# Side-chain substitutions in a minibinder against a fungal TUDOR domain-containing protein

A surface that mixes exposed nonpolar side chains with charged residues and open backbone poses a chemical problem: a binder must cover the greasy parts without stranding polar groups away from water. The site studied here, on the hypervirulence associated protein TUDOR domain-containing protein of Cryptococcaceae, spreads this mixture across strands and loops.

Target sequence: MSAPNKPLQLDPSQIYLQVSHSVSQPPPNPITKTGHQLRYVGQVGELEGEGVWQVIRPDGQVVKRGEEDWTKGEKSVVEEVKKLQGVKGVKVMPEVKQRPKRSEF

The starting design is a 91-residue minibinder that meets the site with two helices.

Starting sequence: GEEEEEEEEEREQLEEFAEFLDDSARRQVTRTYRRNGSVSDRAIRRYIRAMLDWIRSIFEQYDLPFDEENAEYLYRYFERYIRRIIRRLRQ

Co-folded model of the target and the binder:
Amino acid sequence: MSAPNKPLQLDPSQIYLQVSHSVSQPPPNPITKTGHQLRYVGQVGELEGEGVWQVIRPDGQVVKRGEEDWTKGEKSVVEEVKKLQGVKGVKVMPEVKQRPKRSEF
Amino acid sequence: GEEEEEEEEEREQLEEFAEFLDDSARRQVTRTYRRNGSVSDRAIRRYIRAMLDWIRSIFEQYDLPFDEENAEYLYRYFERYIRRIIRRLRQ
């Protein structure tokens, strides 16, 4: 039974950014000059000013790990997010490797 | 063997997430230090537990193990890292 203050629902196949910002509330969902949309998903635990953002391609599809568009566009998107007002830093969340799951009968 | 390799991969994944949170921990600790002139042991424990809870929640969503050994390993990692940051801030 988990009841964290701010449950995050993350998909290991998707790209998320950790965005550090100077304000206590997340900015509106911005759109980069490359057309990528960022969607706020939640805060890193109780760490004030540390947000987690989902990345969405210009065509509206969620960016997935390993996609050529993201491989080539990651640097540009990260640099543009760093330029947003109030942003102190940007990191791409690492991949979560899935293991064989335990099965209950 | 393969059993040792699998355990090493699990440890590497835990370390990758710990390193991912290093900047967040540093920013939080630095902010507290600037505001209060110090960072108490209670505050350090609270920050570490918040980070562990966050990582645990992610691992549980993806059906990955996160037992007490993993929690203790990360706790020691973050404590060492945070205390190093505090030492540098005092200089």
């Amino acid at each position: 039974m988990s009841a964290p203050n701010k449950p995050l629902q993350l998909d290991p196949s998707q790209i998320y950014l950790q965005v550090s910002h100077s304000v206590s509330q997340p900015p509106p969902n911005p759109i980069t000059k490359t057309g990528h949309q960022l969607r706020y998903v939640g805060q890193v635990g109780e760490l004030e000013g540390e947000g987690v953002w989902q990345v969405i391609r210009p065509d509206g599809q969620v960016v997935k790990r390993g996609e050529e568009d993201w491989t080539k566009g990651e640097k540009s998107v990260v640099e543009e997010v760093k330029k947003l007002q109030g942003v102190k830093g940007v990191k791409v969340m690492p991949e979560v490797k899935q293991r064989p799951k335990r099965s209950e009968f | 063997g393969e059993e040792e390799e699998e355990e090493e991969e699990e440890r590497e994944q835990l370390e990758e997430f710990a390193e991912f949170l290093d900047d967040s921990a540093r920013r939080q600790v630095t902010r507290t230090y600037r505001r209060n002139g110090s960072v108490s042991d209670r505050a350090i424990r609270r920050y570490i537990r918040a980070m562990l809870d966050w990582i645990r929640s992610i691992f549980e969503q993806y059906d990955l193990p996160f037992d007490e050994e993993n929690a203790e390993y990360l706790y020691r990692y973050f404590e060492r890292y945070i205390r190093r940051i505090i030492r540098r801030l005092r200089q």

Every binding outcome below is a prediction drawn from a modelled interface, so structures and outcomes alike are computed rather than measured. In each round a script applies substitutions to the working design, the best so far. Residues belong to the binder unless identified as the target's.

## Round 1: Q13L/S57Q/Y62M

Q13 in helix 1 hydrogen-bonds to the backbone of target K97. In helix 2, S57 grazes target L8, while Y62 bonds to the target's L10 backbone and covers its L10, D11, P12 and V96. Predicted affinity (Q13L/S57Q/Y62M): no real departure from the working design, which is retained.

L13 meets target V96, Q57 reaches target P7, and M62 covers target L10, P12 and V96. New nonpolar contact may offset the lost hydrogen bonds.

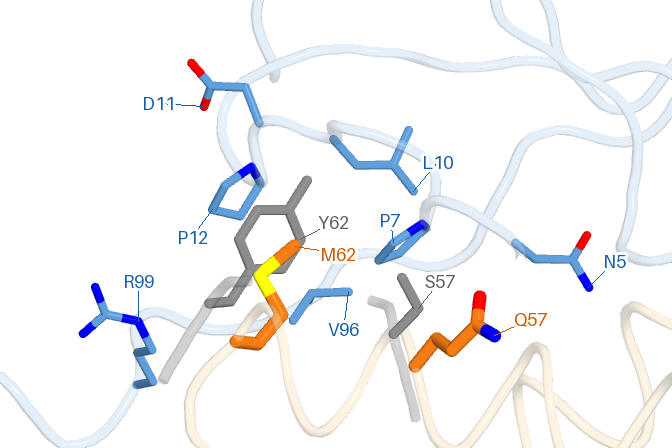
Y62M and S57Q near target P7, L10, P12 and V96, with old side chains gray, new ones orange and target residues blue. These views use one predicted model apiece and draw its polar contacts as dashes; only those that persist from model to model count as bonds in the text.

## Round 2: E60R/D63F/L64F

E60 in helix 2 has no stable partner. In the following loop, D63 brushes target K101 and L64 skims target V96 and K97. In the E60R/D63F/L64F variant, predicted recognition of the target is about the same, and the working design stands.

F64 rests against target R99, but R60 and F63 only graze the target, probably too lightly to matter.

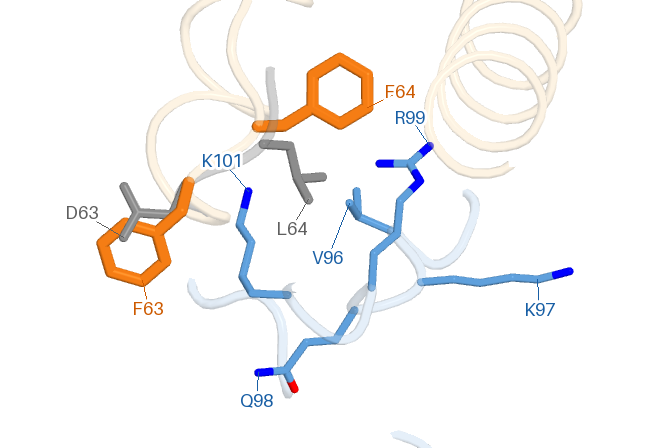
L64F and D63F beside target V96, K97, R99 and K101.

## Round 3: Y62N/D63N

Asparagine replaces both Y62, which lies across target L10 to P12 and V96, and D63, at the fringe of target K101. If the binder undergoes Y62N/D63N, its complex with the target is expected to form more readily. Both substitutions are carried forward.

N62 touches only target V96, and N63 has no lasting contact. These positions lose interactions, so the contacts do not explain the gain.

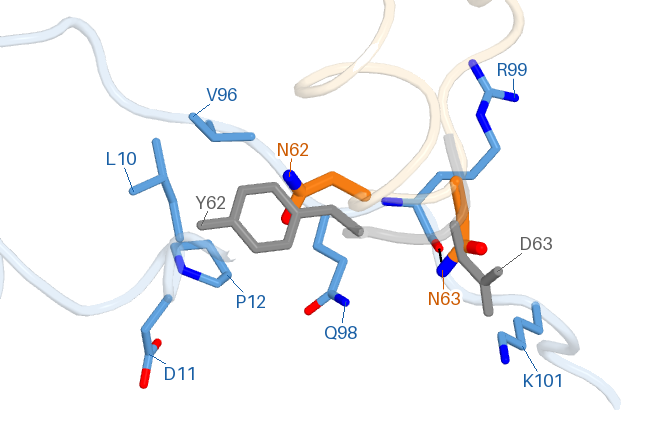
Y62N and D63N with target L10, P12, V96 and K101.

## Round 4: E10D/F20Y/N62F

In helix 1, E10 forms a salt bridge with target R99, and F20 sits against target Q18 and K91 to P94. N62 touches target V96. The E10D/F20Y/N62F variant is predicted to bind about as tightly as the working design and is not adopted.

D10 keeps the salt bridge, and F62 regains much of the original tyrosine's footprint. Y20 hydrogen-bonds to target Q18, but positions 19 and 20 lose their backbone bonds to target K91. Gains and losses may cancel.

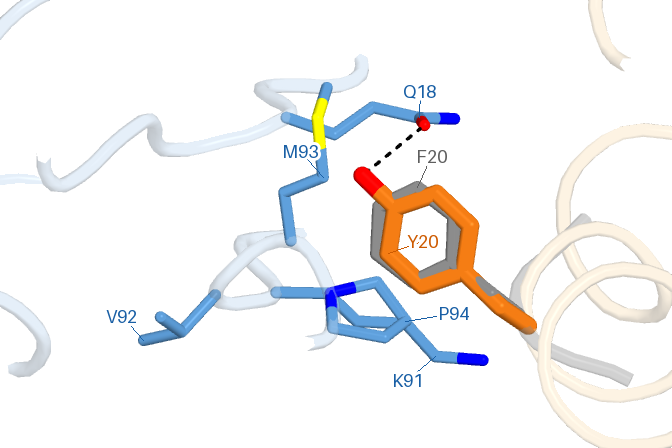
F20Y against target Q18 and K91 to P94.

## Round 5: Q13E/F17Y/M51E

Q13 bonds to the backbone of target K97, F17 in helix 1 covers target M93, P94 and V96, and M51 in helix 2 leans on target L47. Variant Q13E/F17Y/M51E is modelled as a compromised binder and is set aside.

E13 loses its hydrogen bond, Y17 trades target M93 for a bond to the target's P94 backbone, and E51 lies against target L47. S24 also loses hydrogen bonds. Placing polar groups against nonpolar surface plausibly contributes, because they must shed water.

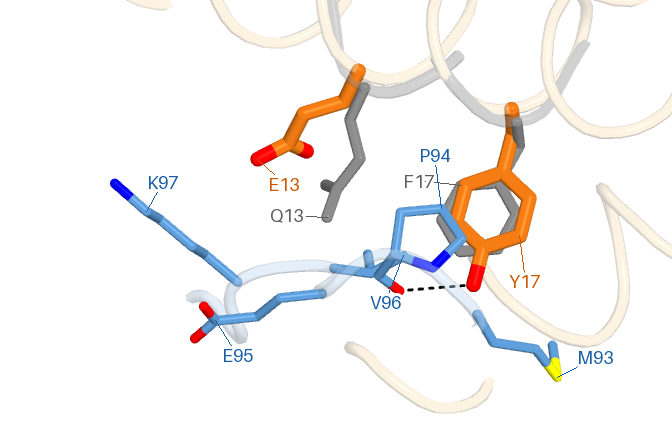
F17Y and Q13E along target M93 to K97.

## Round 6: E6D/F17I/Q28N

Along helix 1, E6 pairs with target R99, F17 covers target M93, P94 and V96, and Q28 touches target L47. Once E6D/F17I/Q28N is made, the binder is predicted to grip more loosely than the working design, which is kept.

N28 adds a bond to the backbone of target E48, but D6 loses the salt bridge and I17 scarcely reaches target P94 and V96. Shorter reach at positions 6 and 17 is a likely cost.

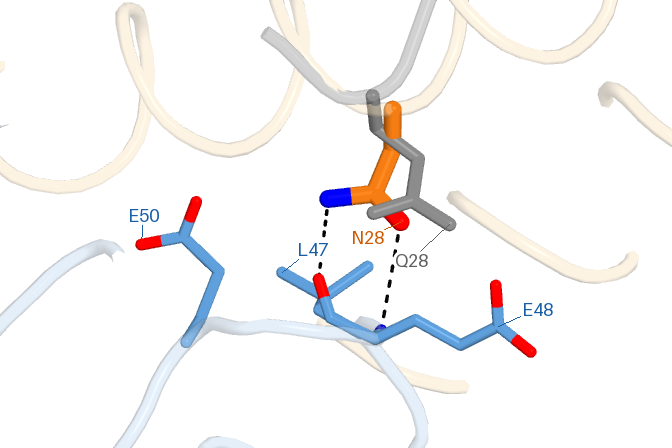
Q28N near target L47, E48 and E50.

## Round 7: E10D/R27H/S57Q

E10 pairs with target R99, and S57 touches target P7. R27 in helix 1 lies along target S20 and K88, bonding to the latter's backbone. Predicted affinity (E10D/R27H/S57Q): a large improvement over the working design. All three substitutions are carried forward.

D10 and Q57 keep the same partners. H27 nestles among target S20, G49, E50 and K88, and both H27 and Q28 now hydrogen-bond to target E50. A compact polar ring may suit this spot. E10D and S57Q each appear in an earlier neutral set, which hints at H27 without isolating it.

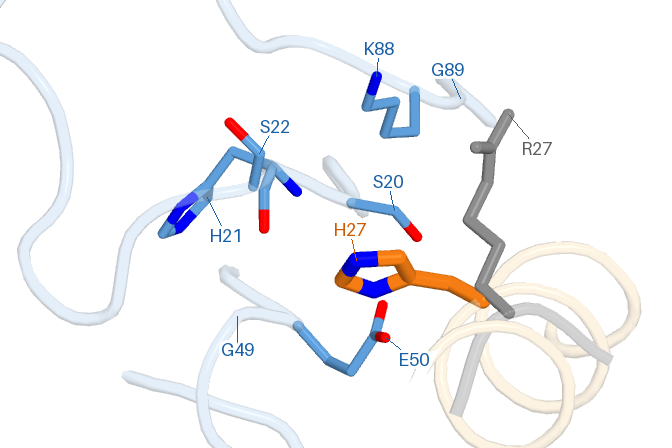
R27H among target S20, G49, E50 and K88.

## Round 8: F17S/F20W/A50E

F17 and F20 share target M93 and P94, while A50 in helix 2 abuts target L47. In the F17S/F20W/A50E variant, computed recognition of the target is poorer, so the working design stays.

W20 hydrogen-bonds to target Q18 and the binder's E50 bonds to the backbone of target E46, but S17 loses steady contact altogether. The new bonds probably cannot repay the loss of the ring at position 17.

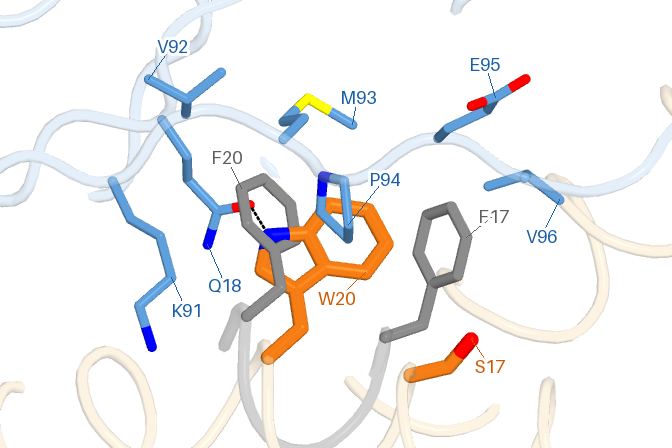
F20W and F17S facing target Q18 and K91 to V96.

## Round 9: Q13Y/D23N/H27F

Q13 bonds to the backbone of target K97, D23 in helix 1 forms a salt bridge with target K91, and H27 bonds to target E50. With Q13Y/D23N/H27F, the complex is expected to form far less readily, and the set is dropped.

Y13 adds a bond to the backbone of target E95, but N23 lacks the salt bridge, and neither F27 nor Q28 bonds to target E50. Phenylalanine has no ring nitrogen to donate a hydrogen bond, so this broken polar network may contribute.

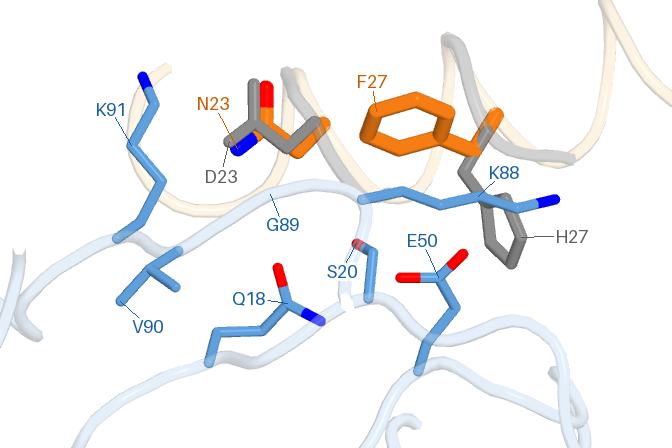
H27F and D23N near target S20, E50, K88 and K91.

## Round 10: F17V/D22G/Y47E

F17 covers target M93, P94 and V96. D22 in helix 1 grazes target K91, and Y47 in helix 2 brushes target L47. The F17V/D22G/Y47E variant is predicted to bind far less tightly than the working design and is discarded.

E47 bonds to the backbone of target E46 and L47, but V17 makes only glancing contact and G22 has no steady partner. Lost nonpolar coverage may combine with glycine's tendency to destabilize helices.

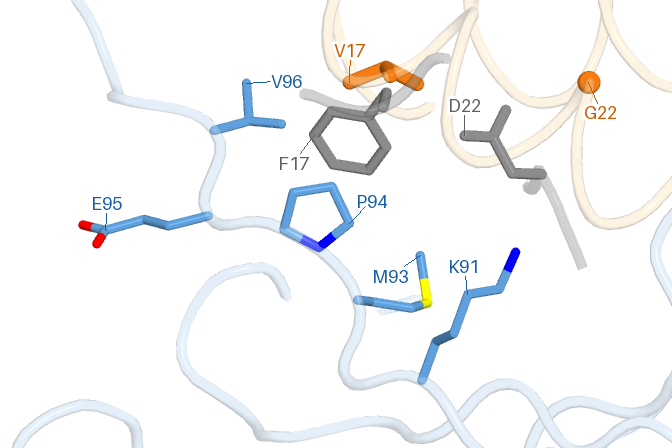
F17V and D22G beside target K91, M93, P94 and V96.

## Round 11: D23M/S38G

D23 pairs with target K91 and bonds to the backbone of target V90, while loop residue S38 has no stable contact. Variant D23M/S38G is modelled as roughly equivalent to the working design and is not adopted.

M23 stretches across target Q18 and G89 to K91, and G38 remains unengaged. The salt bridge appears replaceable, perhaps because methionine offers nonpolar contact instead.

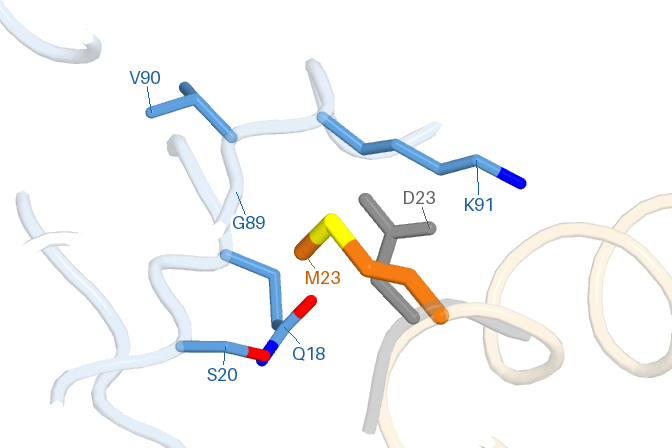
D23M against target Q18 and G89 to K91.

## Round 12: E6Y/D23M/M51H

E6 touches target R99 and bonds to it through its own backbone, D23 pairs with target K91, and M51 now only skims target L47. Once E6Y/D23M/M51H is made, the binder is expected to grip more tightly, and it becomes the working design.

Y6 preserves the contacts with target R99, M23 covers target V19 and G89 to K91, and H51 settles against target L47. Elsewhere, F20 regains its backbone bond to target K91, and W54 bonds to target Q18. Since D23M is neutral alongside S38G, the gain may depend on Y6, H51 or the combination.

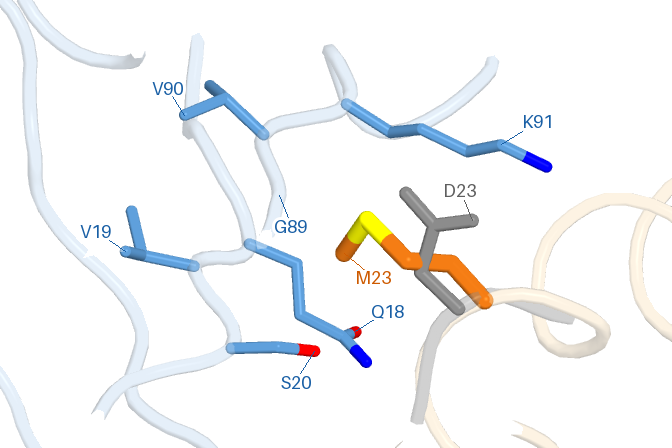
D23M with target V19, G89, V90 and K91.

## Round 13: Q13E/Q61H/N62Q

Each original residue makes a hydrogen bond: Q13 to the backbone of target K97, Q61 in helix 2 to that of target L8, and N62 now to target Q98. Predicted affinity (Q13E/Q61H/N62Q): a steep decline from the working design, which is retained.

E13 keeps its bond, H61 switches to target L10, and Q62 leaves target Q98 for target P12. E9 loses its salt bridge to target R99, and F20 its backbone bond to target K91. These scattered losses suggest a less favorable seating.

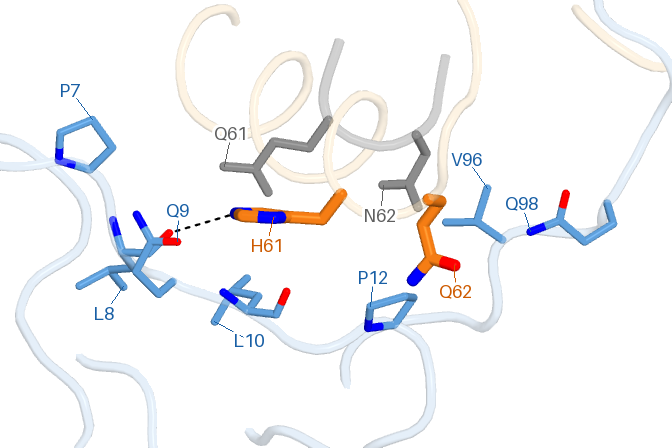
N62Q and Q61H among target L8, L10, P12, V96 and Q98.

## Round 14: F20M/H27K/N63Y

F20 spans target Q18 and K91 to P94, H27 bonds to target E50, and N63 touches target K101. In the F20M/H27K/N63Y variant, predicted recognition is far poorer, and nothing is kept.

K27 forms a salt bridge with target E50 and Y63 bonds to target K101, yet M20 loses target Q18, target V92 and the backbone bond to target K91. Added polar contacts apparently cannot replace the fit of the rings at positions 20 and 27.

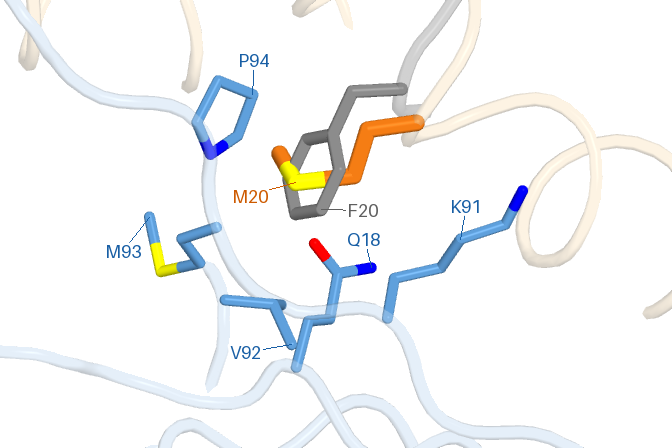
F20M opposite target Q18 and K91 to P94.

## Round 15: E19V/F20I/I58V

The backbones of E19 and F20 both bond to target K91, while I58 in helix 2 lightly touches target M93 and V96. If the binder undergoes E19V/F20I/I58V, the complex is predicted to form much less readily. The working design is unchanged.

V58 meets target V96, but V19 disengages and I20 retains only target K91 and P94, with both backbone bonds gone. Isoleucine likely covers this surface less well than a ring, and β-branched residues may also weaken the helix.

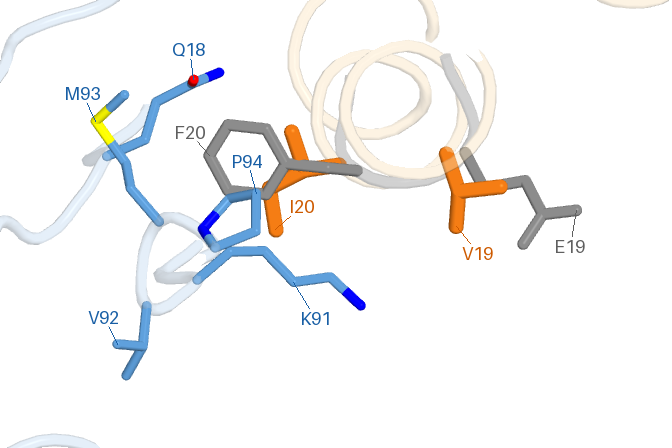
F20I and E19V near target Q18, K91 and P94.

## Round 16: S24Q/A50E/L64F

S24 in helix 1 sits against target E50, A50 against target L47, and L64 against target R99. The S24Q/A50E/L64F variant is computed to bind far less tightly than the working design and is rejected.

Its modelled placement is unreliable, so no new contacts can explain the result. Crowding at the formerly small positions 24 and 50 is only a conjecture.

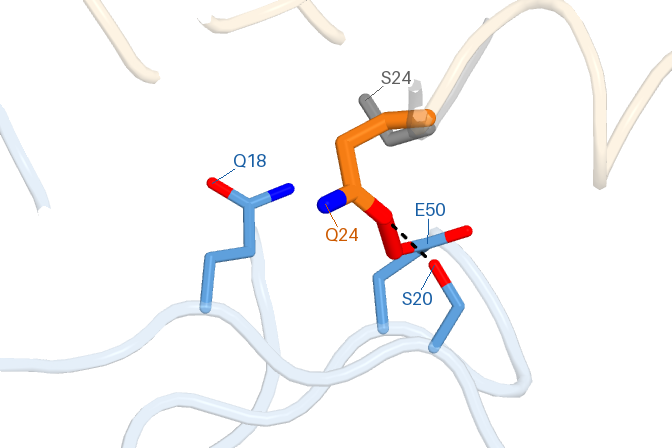
S24Q with target Q18, S20 and E50.

## Round 17: E9L/Q28R/A50N

E9 in helix 1 pairs with target R99, Q28 bonds to target E50 and the target's E48 backbone, and A50 abuts target L47. Variant E9L/Q28R/A50N is modelled as a severely compromised binder and is not kept.

N50 still touches target L47, and L9 lies against target R99 and P100 without a salt bridge. R28 merely grazes target E48. Losing polar anchors at both ends of helix 1 is a plausible cause.

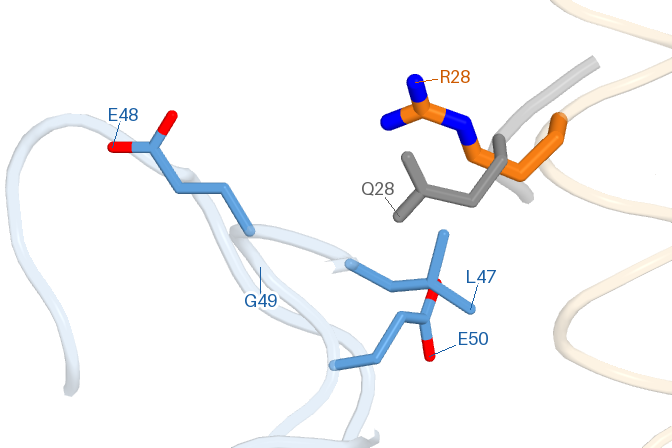
Q28R beside target L47, E48, G49 and E50.

## The resulting design

The best design overall comes from round 12 and is predicted to bind far better than the start. It carries E6Y/E10D/D23M/R27H/M51H/S57Q/Y62N/D63N.

Final sequence: GEEEEYEEEDREQLEEFAEFLDMSARHQVTRTYRRNGSVSDRAIRRYIRAHLDWIRQIFEQNNLPFDEENAEYLYRYFERYIRRIIRRLRQ

Its interface is modelled with confidence. Helix 1 follows the target from K88 to R99, while helix 2 covers target P7, L8, L10, V44 and L47.

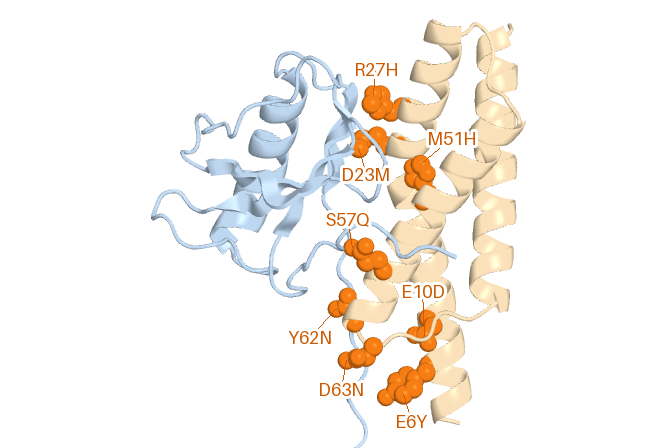
The whole final complex, with the target pale blue, the binder pale orange and side chains that differ from the start as orange spheres.

## What this target wants from a binder

Because substitutions come in groups, preferences at single positions are inferences. The predictions favor phenylalanine at 17 and 20, flanking target P94. Every set that replaces F17 fares worse, and at 20 only the tyrosine-containing set holds level. W54, never varied, provides further nonpolar coverage of target L8, L10, V44 and V52.

Around this core, the predictions favor well-placed polar groups: H27 and Q28 bonding to target E50, acidic residues at 9 and 10 for target R99, and amides at 13, 57, 61 and 62 for the target's loops. Position 23 accepts aspartate or methionine beside target K91, and Y6 and H51 are favored in combination with M23.

The predictions argue against small or β-branched replacements for the phenylalanines and against swapping H27 or Q28 for long cations simply because the target has acidic residues nearby. More tentatively, they disfavor enlarging S24 or A50 and placing glutamate against target L47.